Interviewer: An arginine near the start of our target, a CxxH/CxxC protein, sits among polar groups of a nanobody. Numbering runs sequentially along each chain, without an antibody scheme.

The target is: MARLLCKCGEYLSTVEAPNDVQLHVYTDKEWDDIINMGDLIDPLSIPDPKNEVWHCTNCGRIYVFNEDNTVKRIYSLEEDTEK

The starting nanobody is: EVQLLESGGGEVQPGGSLRLSCAASGFTISNYALSWYRQAPGKQREWVSTIVTSGSTFYAESVKGRFTISRDNAKNTLYLQMSSLRAEDTAVYYCAAENAREYDDVYIIGDDDNYWGQGTLVTVKP

How do they meet?

Designer: That arginine, target Arg3, forms salt bridges with binder Glu98 and Asp111, while the CDR3 backbone pairs with the target strand carrying Arg3 and Leu5. All structures and outcomes here are model predictions, plausible but unmeasured. Each variant is compared with the parent, the best design so far.

Interviewer: In CDR3, Val106 rests against target Leu4, Lys7 and Tyr63. What does p.Val106Trp do?

Designer: It ranks worse and has no reliable pose. Tryptophan is probably too bulky here.

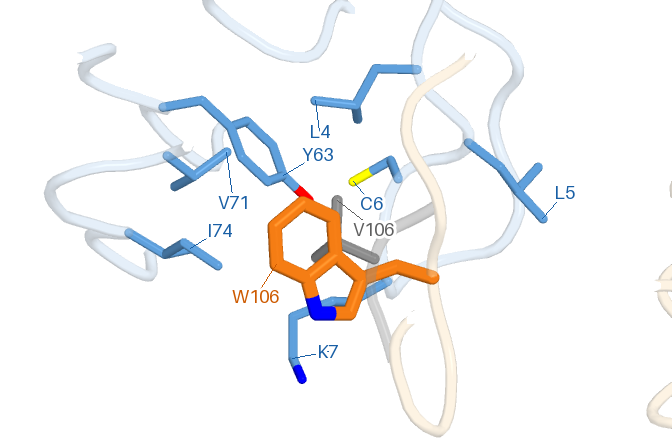
The edit p.Val106Trp, old side chain gray and new orange, with target Leu4, Lys7 and Tyr63 in blue. Dashes in these pictures mark polar contacts in a single prediction; only those that persist from model to model count as bonds in the text.

Interviewer: Binder Ile108 only grazes target Arg3, Leu4, Asn69 and Val71. What about p.Ile108Leu?

Designer: It scores level with the parent and is not kept. Leucine settles against target Leu4 and Phe65, apparently an even hydrophobic trade.

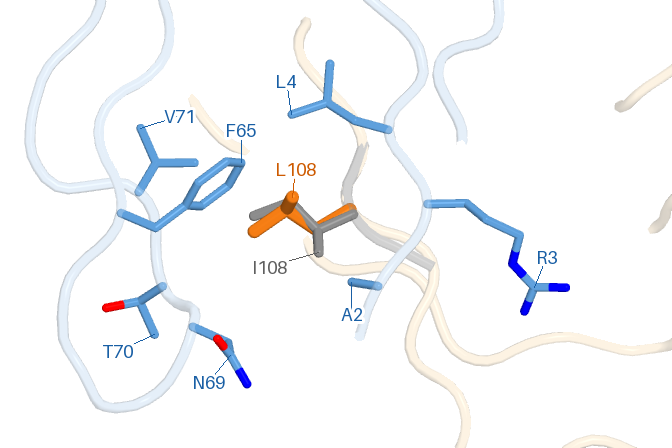
The edit p.Ile108Leu near target Leu4, Phe65 and Val71.

Interviewer: And p.Glu98Trp, replacing a salt bridge partner of target Arg3?

Designer: That variant comes out behind. Its placement is uncertain, but the large ring may crowd the arginine.

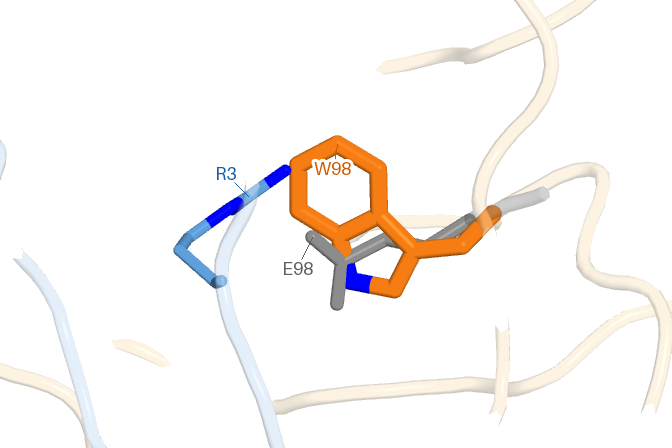
The edit p.Glu98Trp by target Arg3, overlaid on the parent's pose.

Interviewer: Binder Ile109 pairs backbones with target Arg3 and leans on Arg3 and Leu5. How does p.Ile109Asn fare?

Designer: It scores below the parent, with no dependable pose. Polar asparagine likely makes a poor cover for the target's leucine.

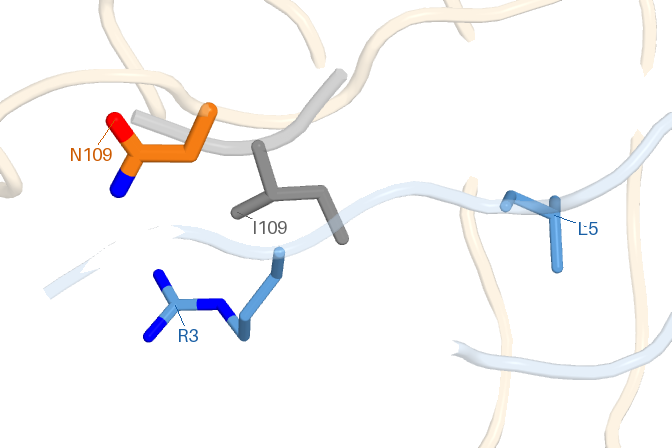
The edit p.Ile109Asn beside target Arg3 and Leu5.

Interviewer: Take p.Val52Trp, p.Tyr103Phe and p.Tyr107Phe together. Val52, in CDR2, brushes target Leu5; Tyr103 contacts target Val71 and Ile74; Tyr107 packs and pairs backbones with target Leu5.

Designer: The combination ranks worse and cannot be placed confidently. Added bulk or lost hydroxyls could be responsible.

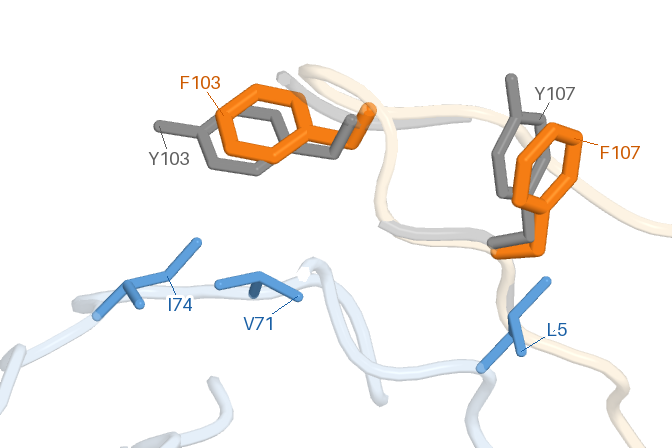
The edits p.Tyr107Phe and p.Tyr103Phe with target Leu5, Val71 and Ile74.

Interviewer: What of p.Phe58Arg, p.Glu98Arg and p.Tyr103Asp? Phe58, in CDR2, covers target Leu5 and Gly9, Glu98 pairs with target Arg3, and Tyr103 meets target Val71 and Ile74.

Designer: Together they are predicted to impair binding. The pose is unresolved; charges on hydrophobic patches and repulsion of target Arg3 are both plausible causes.

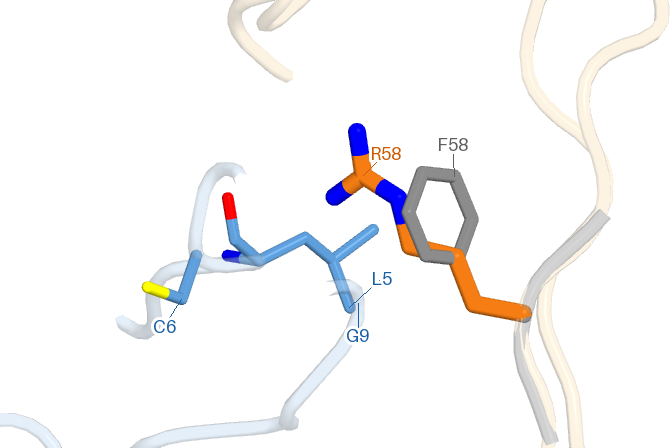
The edit p.Phe58Arg near target Leu5 and Gly9, overlaid on the parent's pose.

Interviewer: What about p.Val106Ala, at the valine touching target Leu4, Lys7 and Tyr63?

Designer: It ranks better and becomes the parent. Alanine nestles against target Cys6 and Tyr63, and binder Asp105 now touches target Lys7. A smaller side chain may let the loop sit closer.

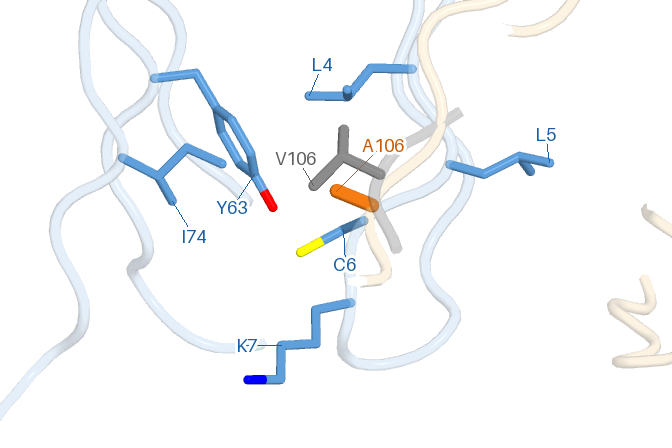
The edit p.Val106Ala among target Cys6, Lys7 and Tyr63.

Interviewer: Binder Tyr107 lies against target Leu5, their backbones hydrogen bonded. What happens with p.Tyr107Pro?

Designer: It scores far below the parent, and no clear pose emerges. Proline lacks an amide hydrogen and restricts the backbone, so it probably breaks the strand pairing.

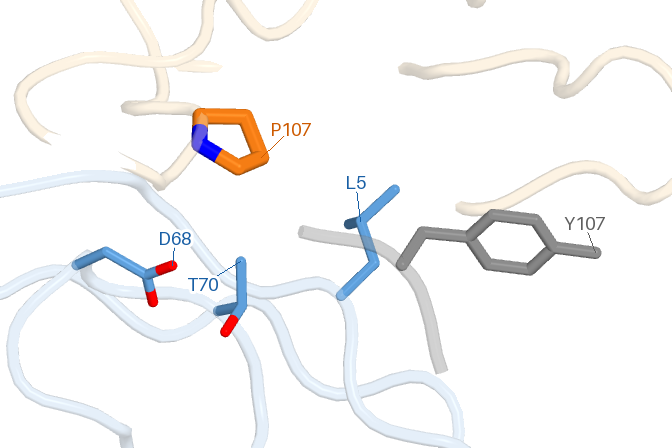
The edit p.Tyr107Pro with target Leu5, Asp68 and Thr70, overlaid on the parent's pose.

Interviewer: And p.Asp111Val, at the other acid bridging to target Arg3?

Designer: It comes out behind. Valine makes no lasting target contact, suggesting that this spot prefers a polar group.

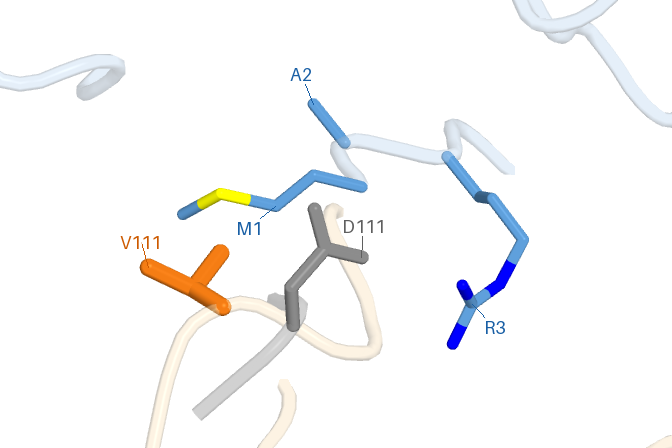
The edit p.Asp111Val near target Met1, Ala2 and Arg3.

Interviewer: Binder Asp105 rests on target Lys7. How does p.Asp105Gln rank?

Designer: Worse than the parent. Without a trustworthy pose the cause is unclear, though a longer side chain may fit this loop poorly.

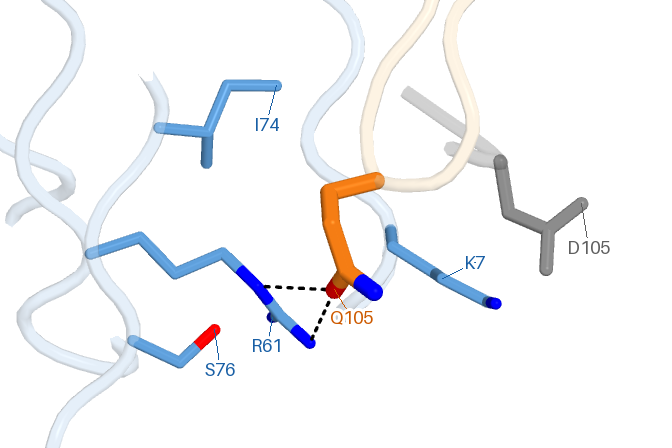
The edit p.Asp105Gln near target Lys7 and Arg61.

Interviewer: Consider p.Ser54Asp, p.Ile108Leu and p.Ile109Leu. Ser54, in CDR2, has no stable contact; Ile108 now meets target Leu4, Phe65 and Val71; Ile109 lies along target Arg3 and Leu5.

Designer: This variant comes out ahead, and all three edits carry forward. Binder Asp54 stays unengaged, Leu108 meets target Leu4 and Thr70, and Leu109 preserves the packing and backbone bond. Target Lys7 trades its packing with binder Asp105 for a salt bridge to Glu102 and a hydrogen bond to Tyr103's backbone. That tyrosine also bonds to the backbone of target Val71. The loop seems to resettle, but no single edit can take the credit.

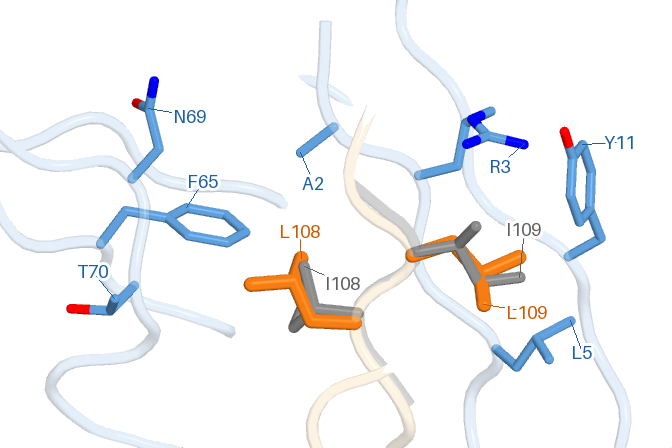
The edits p.Ile108Leu and p.Ile109Leu with target Arg3, Leu5 and Thr70.

Interviewer: What about p.Ala106Val, p.Leu109Ile and p.Asn114Asp? Ala106 touches target Tyr63, Leu109 lies along target Arg3 and Leu5, and Asn114 skims that arginine.

Designer: The trio ranks far worse, with no credible pose. Restoring valine may crowd the loop again, although the other edits could contribute.

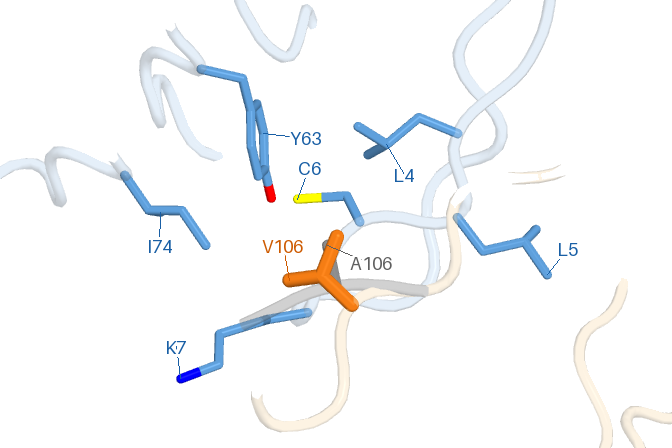
The edit p.Ala106Val among target Leu4, Cys6 and Tyr63.

Interviewer: Binder Leu108 contacts target Leu4 and Thr70. What does p.Leu108Val give?

Designer: A variant scoring below the parent. Valine keeps target Leu4 but loses Thr70, probably for lack of reach. A new bond from binder Asp105's backbone to target Tyr63 does not compensate.

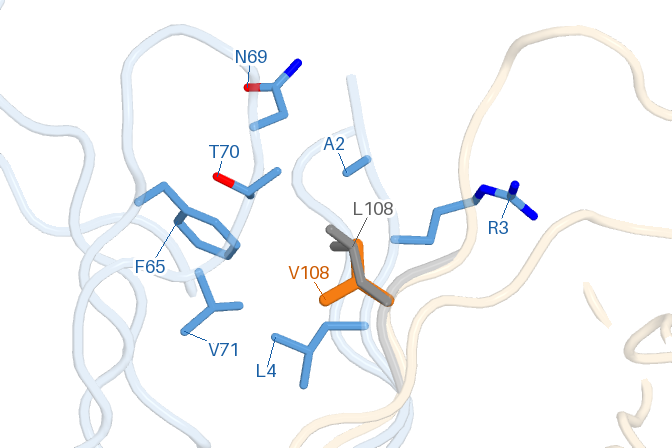
The edit p.Leu108Val near target Leu4, Phe65 and Thr70.

Interviewer: And p.Asp113Gly, at a CDR3 position without a consistent target contact?

Designer: The ranking hardly moves, so the parent stays. Glycine is equally unengaged, which may explain the tolerance, although binder Trp47 loses contact with target Leu5.

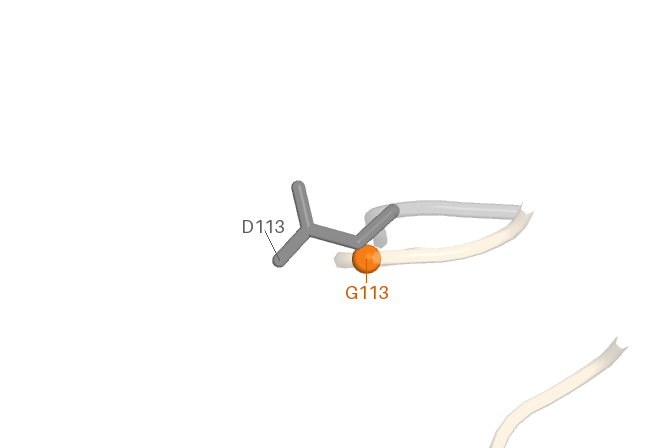
The edit p.Asp113Gly, with no target residue close enough to draw.

Interviewer: Binder Asp105 now pairs backbones with target Lys7, and also has a salt bridge to the target's Arg61, a hydrogen bond to Ser76 and packing against Arg61 and Ile74. What follows from p.Asp105Gly?

Designer: It is predicted to improve binding and becomes the parent. Glycine only brushes target Cys6 and Lys7. That lysine gains a salt bridge to binder Asp104, losing the one to Glu102 and its bonds to the Tyr103 and Asp104 backbones. The contacts do not explain the gain; glycine may relieve loop strain.

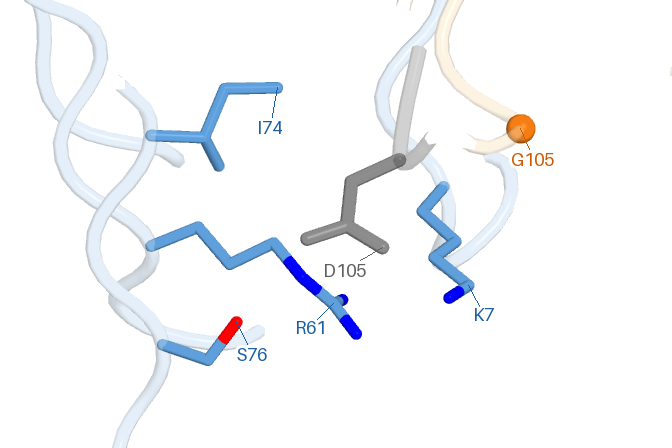
The edit p.Asp105Gly with target Lys7, Arg61, Ile74 and Ser76.

Interviewer: Binder Tyr103 rests on target Val71 and hydrogen bonds to its backbone. How about p.Tyr103His?

Designer: It ranks worse. Histidine keeps the packing but loses the bond, probably because it cannot reach as far as tyrosine's hydroxyl.

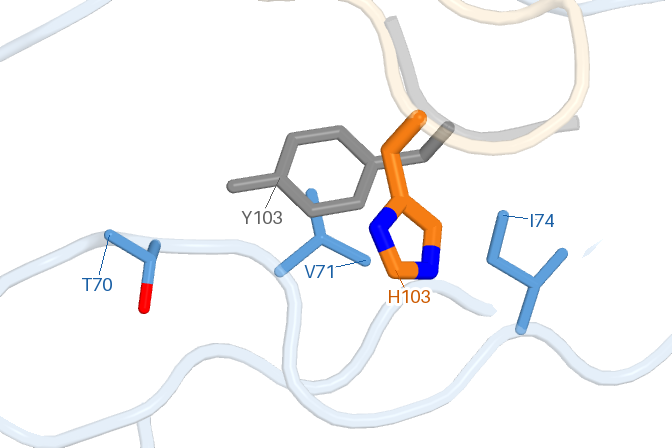
The edit p.Tyr103His beside target Thr70, Val71 and Ile74.

Interviewer: Binder Glu98 still forms its salt bridge with target Arg3. What does p.Glu98Ala do?

Designer: It scores about the same and is not kept. Alanine scarcely reaches the arginine, and binder Asp111 loses its salt bridge too. These bridges seem dispensable, pointing to bulk as tryptophan's problem here.

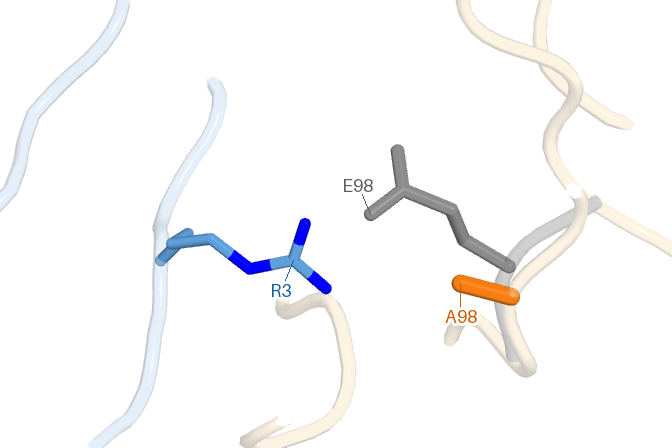
The edit p.Glu98Ala beside target Arg3.

Interviewer: Which design is best overall?

Designer: The one carrying p.Ser54Asp, p.Asp105Gly, p.Val106Ala, p.Ile108Leu and p.Ile109Leu. It ranks far better than the start, with a moderately confident predicted interface.

Its sequence is: EVQLLESGGGEVQPGGSLRLSCAASGFTISNYALSWYRQAPGKQREWVSTIVTDGSTFYAESVKGRFTISRDNAKNTLYLQMSSLRAEDTAVYYCAAENAREYDGAYLLGDDDNYWGQGTLVTVKP

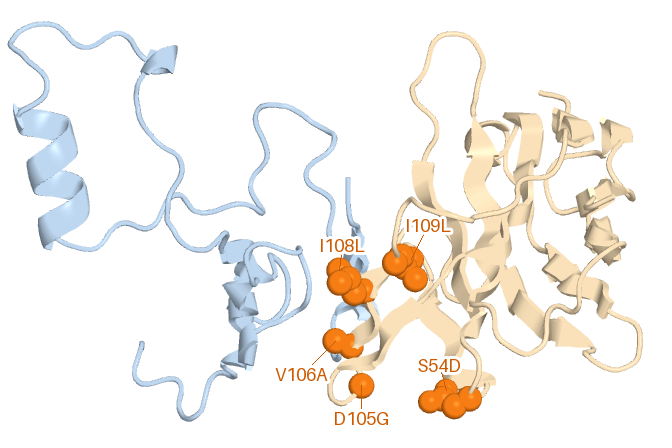
The final complex, target pale blue and binder pale orange, with side chains that differ from the start as orange spheres.

Interviewer: So what does this target want from a binder?

Designer: The predictions favor a CDR3 whose positions 107 and 109 pair backbones with target Leu5 and Arg3, while binder Trp47, Thr50 and Phe58 surround that leucine. In the binder, they favor glycine at 105, alanine at 106, leucine-sized hydrophobic side chains at 108 and 109, and tyrosine at 103 to reach the backbone of target Val71. Binder Asp104 meets target Lys7, and aspartate is preferred to valine at 111, though the salt bridges to target Arg3 appear to matter less than they look. The predictions disfavor bulk at 98 or 106, glutamine at 105, valine at 108, asparagine at 109 and, especially, proline at 107.